Replacements in a minibinder against ribonuclease P protein component 2

The target was ribonuclease P protein component 2 from Archaeoglobales, a subunit of the enzyme that trims precursor tRNAs. Its site combined largely hydrophobic strands and an adjoining helix, bordered by charged residues.

Target sequence: MKGLPPSLRSRKRYIAFRIIAEKKIDERSLSRALSEKMLSLFGECFAASGLRLEAFDGERGIVRCYREALDKVMVALTLMTHVGGVRVIPLTLGVSGTIKRCKRKYLEV

Starting binder, 71 residues: MSEEELEEIAEKFIEAADSIEELRILLAMFQFYSKEHFEEEEDEEKAKKREKIMEKFAEKAIELMEKEEKR

Co-folded model of the target and the binder:
Amino acid sequence: MKGLPPSLRSRKRYIAFRIIAEKKIDERSLSRALSEKMLSLFGECFAASGLRLEAFDGERGIVRCYREALDKVMVALTLMTHVGGVRVIPLTLGVSGTIKRCKRKYLEV
Amino acid sequence: MSEEELEEIAEKFIEAADSIEELRILLAMFQFYSKEHFEEEEDEEKAKKREKIMEKFAEKAIELMEKEEKR
Repeated sequence: MKGLPPSLRSRKRYIAFRIIAEKKIDERSLSRALSEKMLSLFGECFAASGLRLEAFDGERGIVRCYREALDKVMVALTLMTHVGGVRVIPLTLGVSGTIKRCKRKYLEV
Repeated sequence: MSEEELEEIAEKFIEAADSIEELRILLAMFQFYSKEHFEEEEDEEKAKKREKIMEKFAEKAIELMEKEEKR
């Protein structure tokens, strides 16, 4: 017995996404754009979100957040229109409770 | 809701989008309407079926981006 159920022991969520972009975008620019969108939409809630870009290969990636911020991060990701000056359309592929499962299910590496 | 019903809804949303801006709104609505289906991560086959649905959105996004770039 592992004690408490996983949902009670883990507060982190991992969002797998794909980005359709007019031009190549880099990881640093993407991370900044998502943070700026979170701040723009939700202000101080961004600071408590646990947002962190965990992986990005130029097309697909994984962002971490706390469970309580999952909906807000998904909204911010979906409504992010540009990364730098590059027009993008982010697509949420799925959500996992561990990064290992998230990579296995959605990044196919 | 079944995976087939979810796919049918996605196809209707994709068909309805005539611009990148419309697609963003419909995609946001779809993702939040179907949130629980995307949060069930234990079954890899279900995850692949949902990914196929998102590939249809991606194809539409590429189509609309190309269309709007020519203007």

All structures and effects on binding were computational judgments drawn from predicted interfaces, and none was measured.

R24F+E42Q underperformed the start by a wide margin in silico. Binder R24, on helix 2, had hydrogen-bonded to the backbone of target T81 and V88, whereas binder E42 only grazed target K105. The variant could not be placed reliably. Phenylalanine cannot donate those bonds, making it the likelier cause.

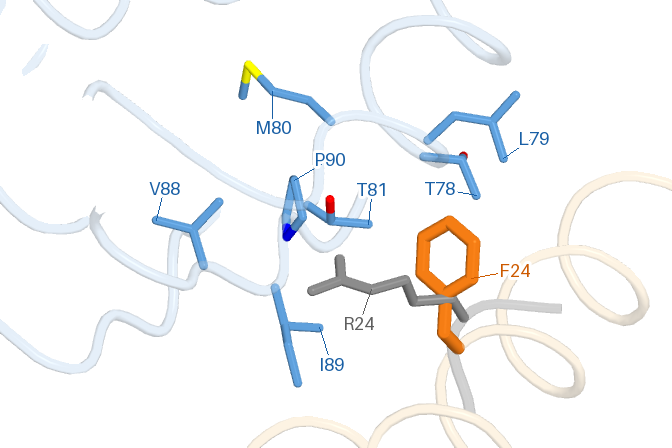
R24F near target T81 and V88, with the old side chain gray, the new one orange and target residues blue. Dashes in these pictures mark polar contacts in a single prediction; the discussion ignores those that don't recur across predictions.

With E51D+M54F, computed binding went down sharply. On binder helix 3, the shorter D51 lost the salt bridge to target R60, and F54 merely brushed target L91 and L93, where flexible methionine had packed. Binder F38 also lost its backbone hydrogen bond to target V95.

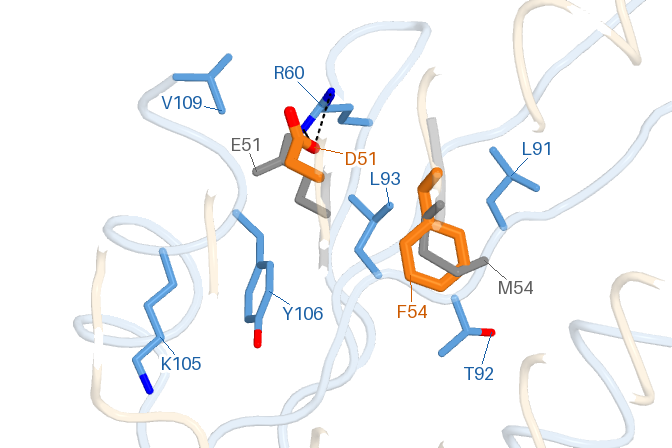
M54F and E51D beside target R60, L91 and L93.

I20Y+K35R was predicted to be very harmful. Binder R35 kept the loop's salt bridge to target D71. On helix 2, Y20 still lay against target R87 and I89 but bonded to the backbone of target V88, which binder R24 released. The tyrosine may have displaced that arginine.

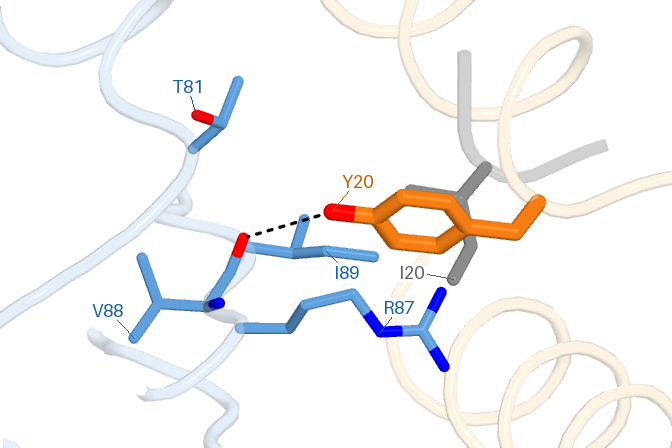
I20Y with target R87, V88 and I89.

Predicted affinity decreased with R24D+K48R. Binder position 24 traded its bonds to the target backbone for a salt bridge with target R87, and binder E68 lost its own bridge to that arginine, apparently a poor exchange. Binder position 48 had no stable contact either way.

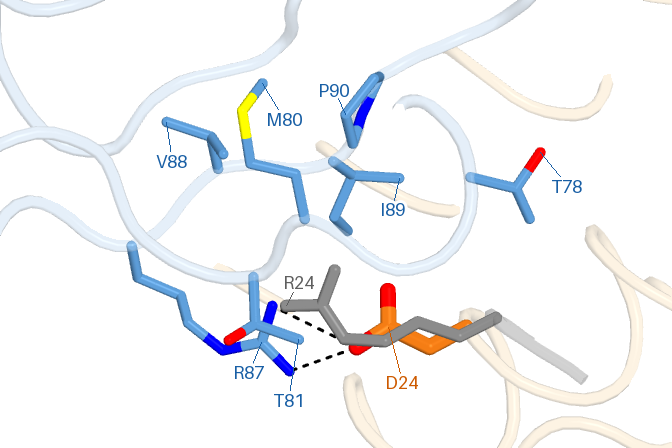
R24D near target T81, R87 and V88.

E39Y+A47N left computed binding about level. In the binder loop, Y39 removed a like-charge approach to target D71 and packed against target L70 as well as V95, while binder N47 stayed peripheral. Losses along helix 3, including the bridge to target R60, may have offset any benefit.

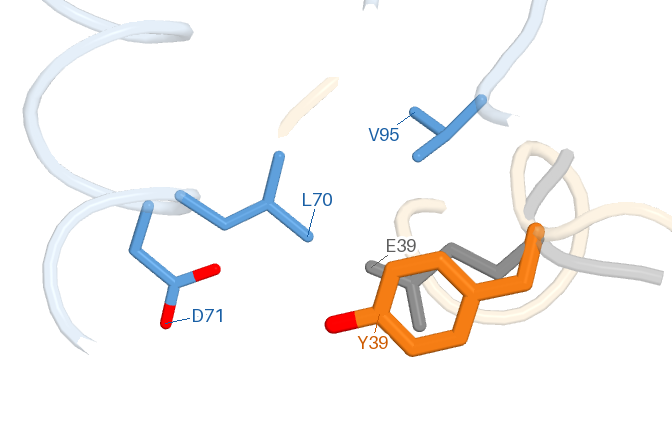
E39Y beside target L70, D71 and V95.

The design carrying A61T+M65I underperformed in silico. Binder T61 retained alanine's contacts with target I20 and I89. Further along helix 3, M65 had spread over target I20, A21, E22, V88 and I89, a patch that the shorter, branched isoleucine only skimmed, suggesting that reach mattered.

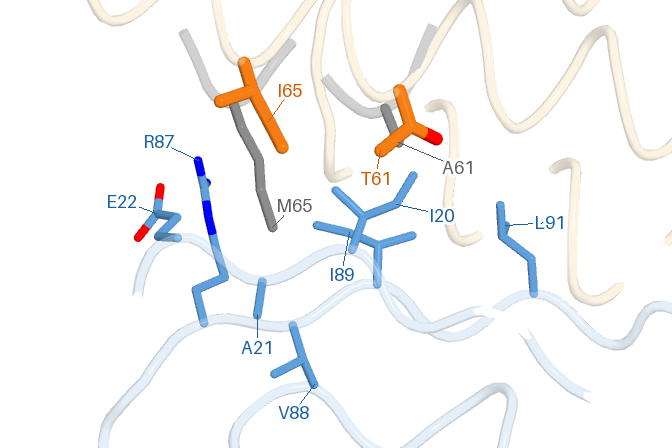
M65I and A61T against target I20, A21, E22 and I89.

E41D+E44W was predicted to be harmless. Binder D41 preserved a backbone hydrogen bond to target K105, and binder W44 settled against target R104 and K105, which glutamate had hardly reached. This extra packing brought no evident gain.

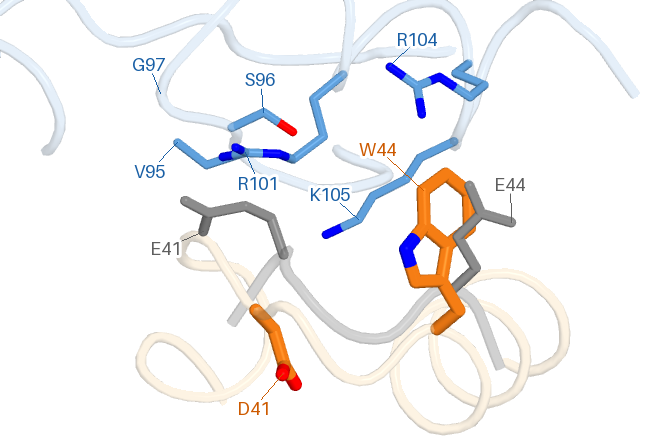
E41D and E44W near target R104 and K105.

Computed binding fell steeply with R24V+A58S. Binder V24 could not reproduce arginine's hydrogen bonds and only grazed target T78, while polar S58 loosened the binder's packing against target I20. Either loss could have contributed.

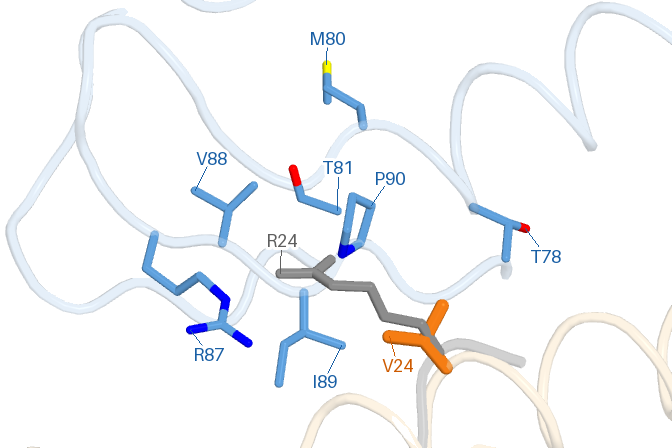
R24V with target T78, T81 and V88.

F32Y+E41F performed much like the start in silico. Binder Y32 gave up phenylalanine's packing on target M74 and V75, perhaps compensated by binder F38 reaching M74. Binder F41 kept the bond to target K105, as a backbone interaction can.

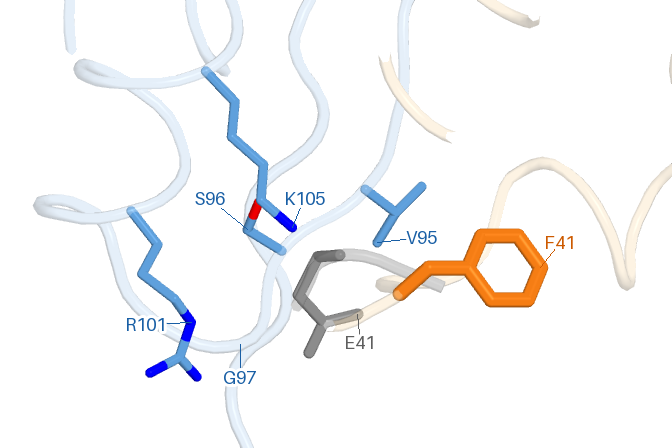
E41F near target V95, R101 and K105.

Predicted affinity hardly moved with L23V+F38Y. Binder position 23 remained at the fringe of target I89. Binder Y38 packed against target M74 and V95, replacing phenylalanine's contact with target L93 and backbone bond to V95, seemingly an even trade.

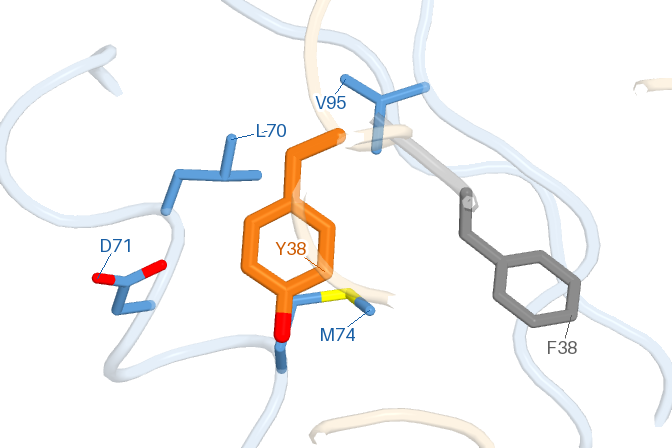
F38Y near target M74 and V95, with the old binder laid onto the new pose.

M65E+E68D greatly underperformed in silico. No dependable bound arrangement emerged. Binder E65 would have put a charge on a largely nonpolar patch beside acidic target E22, and the shorter binder D68 might have missed the salt bridge to target R87.

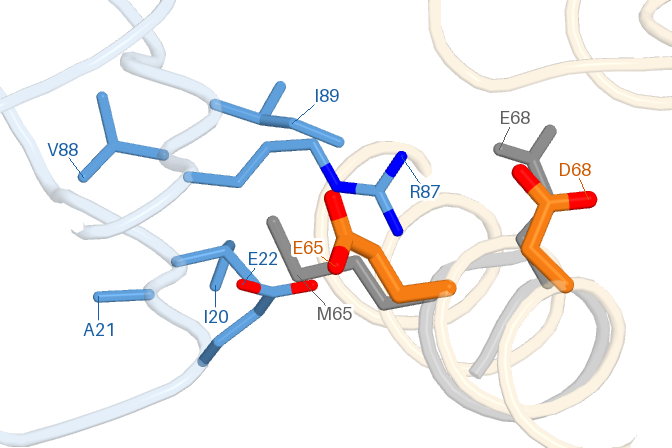
M65E and E68D laid onto the earlier design's pose, near target I20, E22 and R87.

For I20S+Q31W, predicted affinity decreased drastically. Binder Q31, on helix 2, had hydrogen-bonded to target T78 and the backbone of target T92, while binder I20 had rested on target R87 and I89. The variant's placement was uncertain, but tryptophan plausibly crowded a polar spot while serine removed packing.

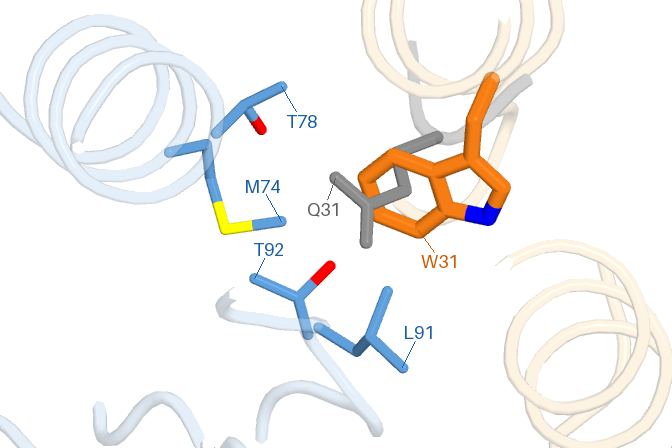
Q31W among target M74, T78 and T92.

K35I+E51L outperformed the start in silico and became the best design so far. Binder I35 exchanged a salt bridge with target D71 for packing on D71 and M74. Binder L51 exchanged the bridge with target R60 for packing on target L93 and Y106. Nonpolar contact seemed to suit these surfaces, perhaps because exposed ion pairs compete with water. Neither replacement was tested alone, and binder E40 also gained a bridge to target R101.

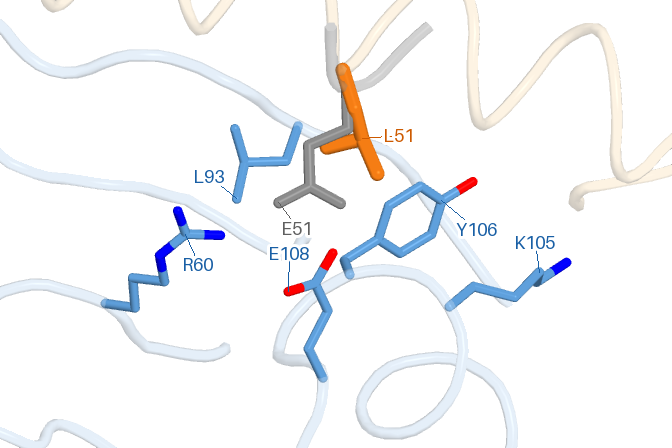
E51L with target R60, L93 and Y106.

Adding H37F+F38Y to that design left computed binding essentially unchanged, and the pair was not kept. Binder position 37 made no lasting contact before or after, and binder Y38 covered target M74 and V95 much as phenylalanine had. The bridge to target R101 disappeared without apparent cost.

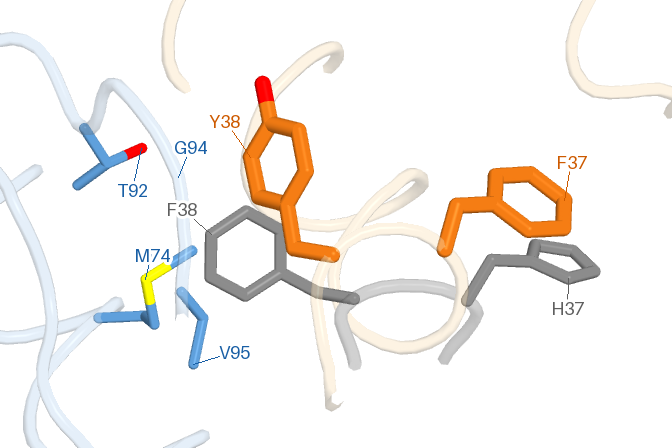
F38Y and H37F near target M74, G94 and V95.

M65F+E69A was predicted to be helpful and was carried forward with K35I+E51L. Binder F65 touched the same target residues as methionine, I20 to E22 and R87 to I89, so its partners alone did not explain the gain; the ring may have filled the patch better. Binder position 69 had no consistent contact, while binder R24 regained its bond to target T81 and packed on target I89.

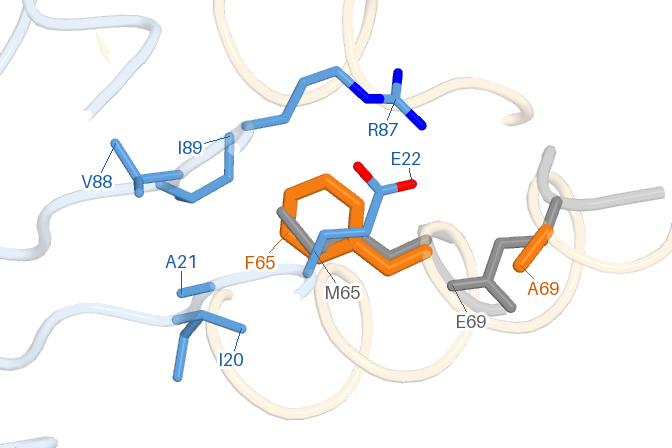
M65F and E69A beside target I20, E22, R87 and I89.

Against this new best design so far, L27I+F65V lowered predicted affinity. Binder I27, on helix 2, still met target L91, but binder V65 retained packing only on target E22, and binder R24 lost its recent gains. A short, branched side chain again appeared inadequate at position 65.

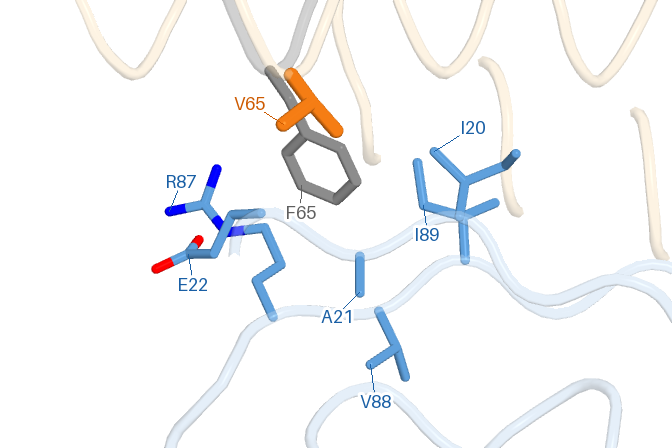
F65V near target I20, E22 and I89.

The best design overall was K35I+E51L+M65F+E69A, which far outperformed the start in silico and had a confidently predicted interface.

Final sequence: MSEEELEEIAEKFIEAADSIEELRILLAMFQFYSIEHFEEEEDEEKAKKRLKIMEKFAEKAIELFEKEAKR

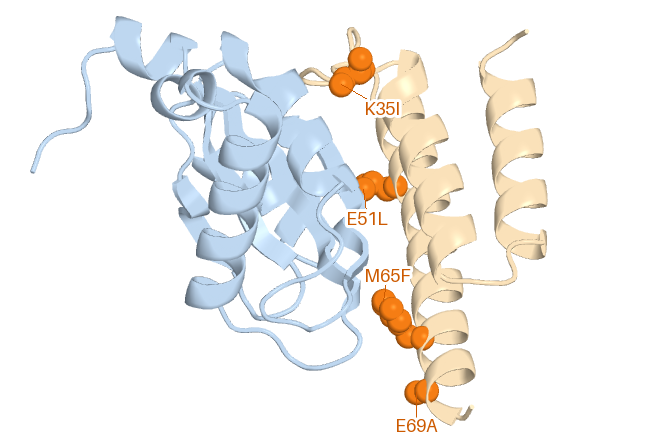
The final complex, with the target pale blue, the binder pale orange and side chains differing from the start as orange spheres.

The predictions favored a binder combining specific hydrogen bonds with broad hydrophobic cover. On helix 2, that meant R24 reaching the backbone of target T81 and V88, and Q31 bonding to target T78 and T92, with binder I20 and L27 packing alongside. They favored aliphatic side chains at binder 35 and 51, against target M74 and target L93 and Y106 respectively, methionine at binder 54, and a large hydrophobe such as phenylalanine at binder 65, over target I20 and I89. Binder 38 accepted phenylalanine or tyrosine, and 37, 39, 41 and 44 tolerated the replacements tried.

The predictions disfavored designs that removed binder R24, put short branched or acidic residues at 65, or introduced aromatic bulk at 20, 31 or 54. Because every replacement came in a pair, each of these preferences remained an inference.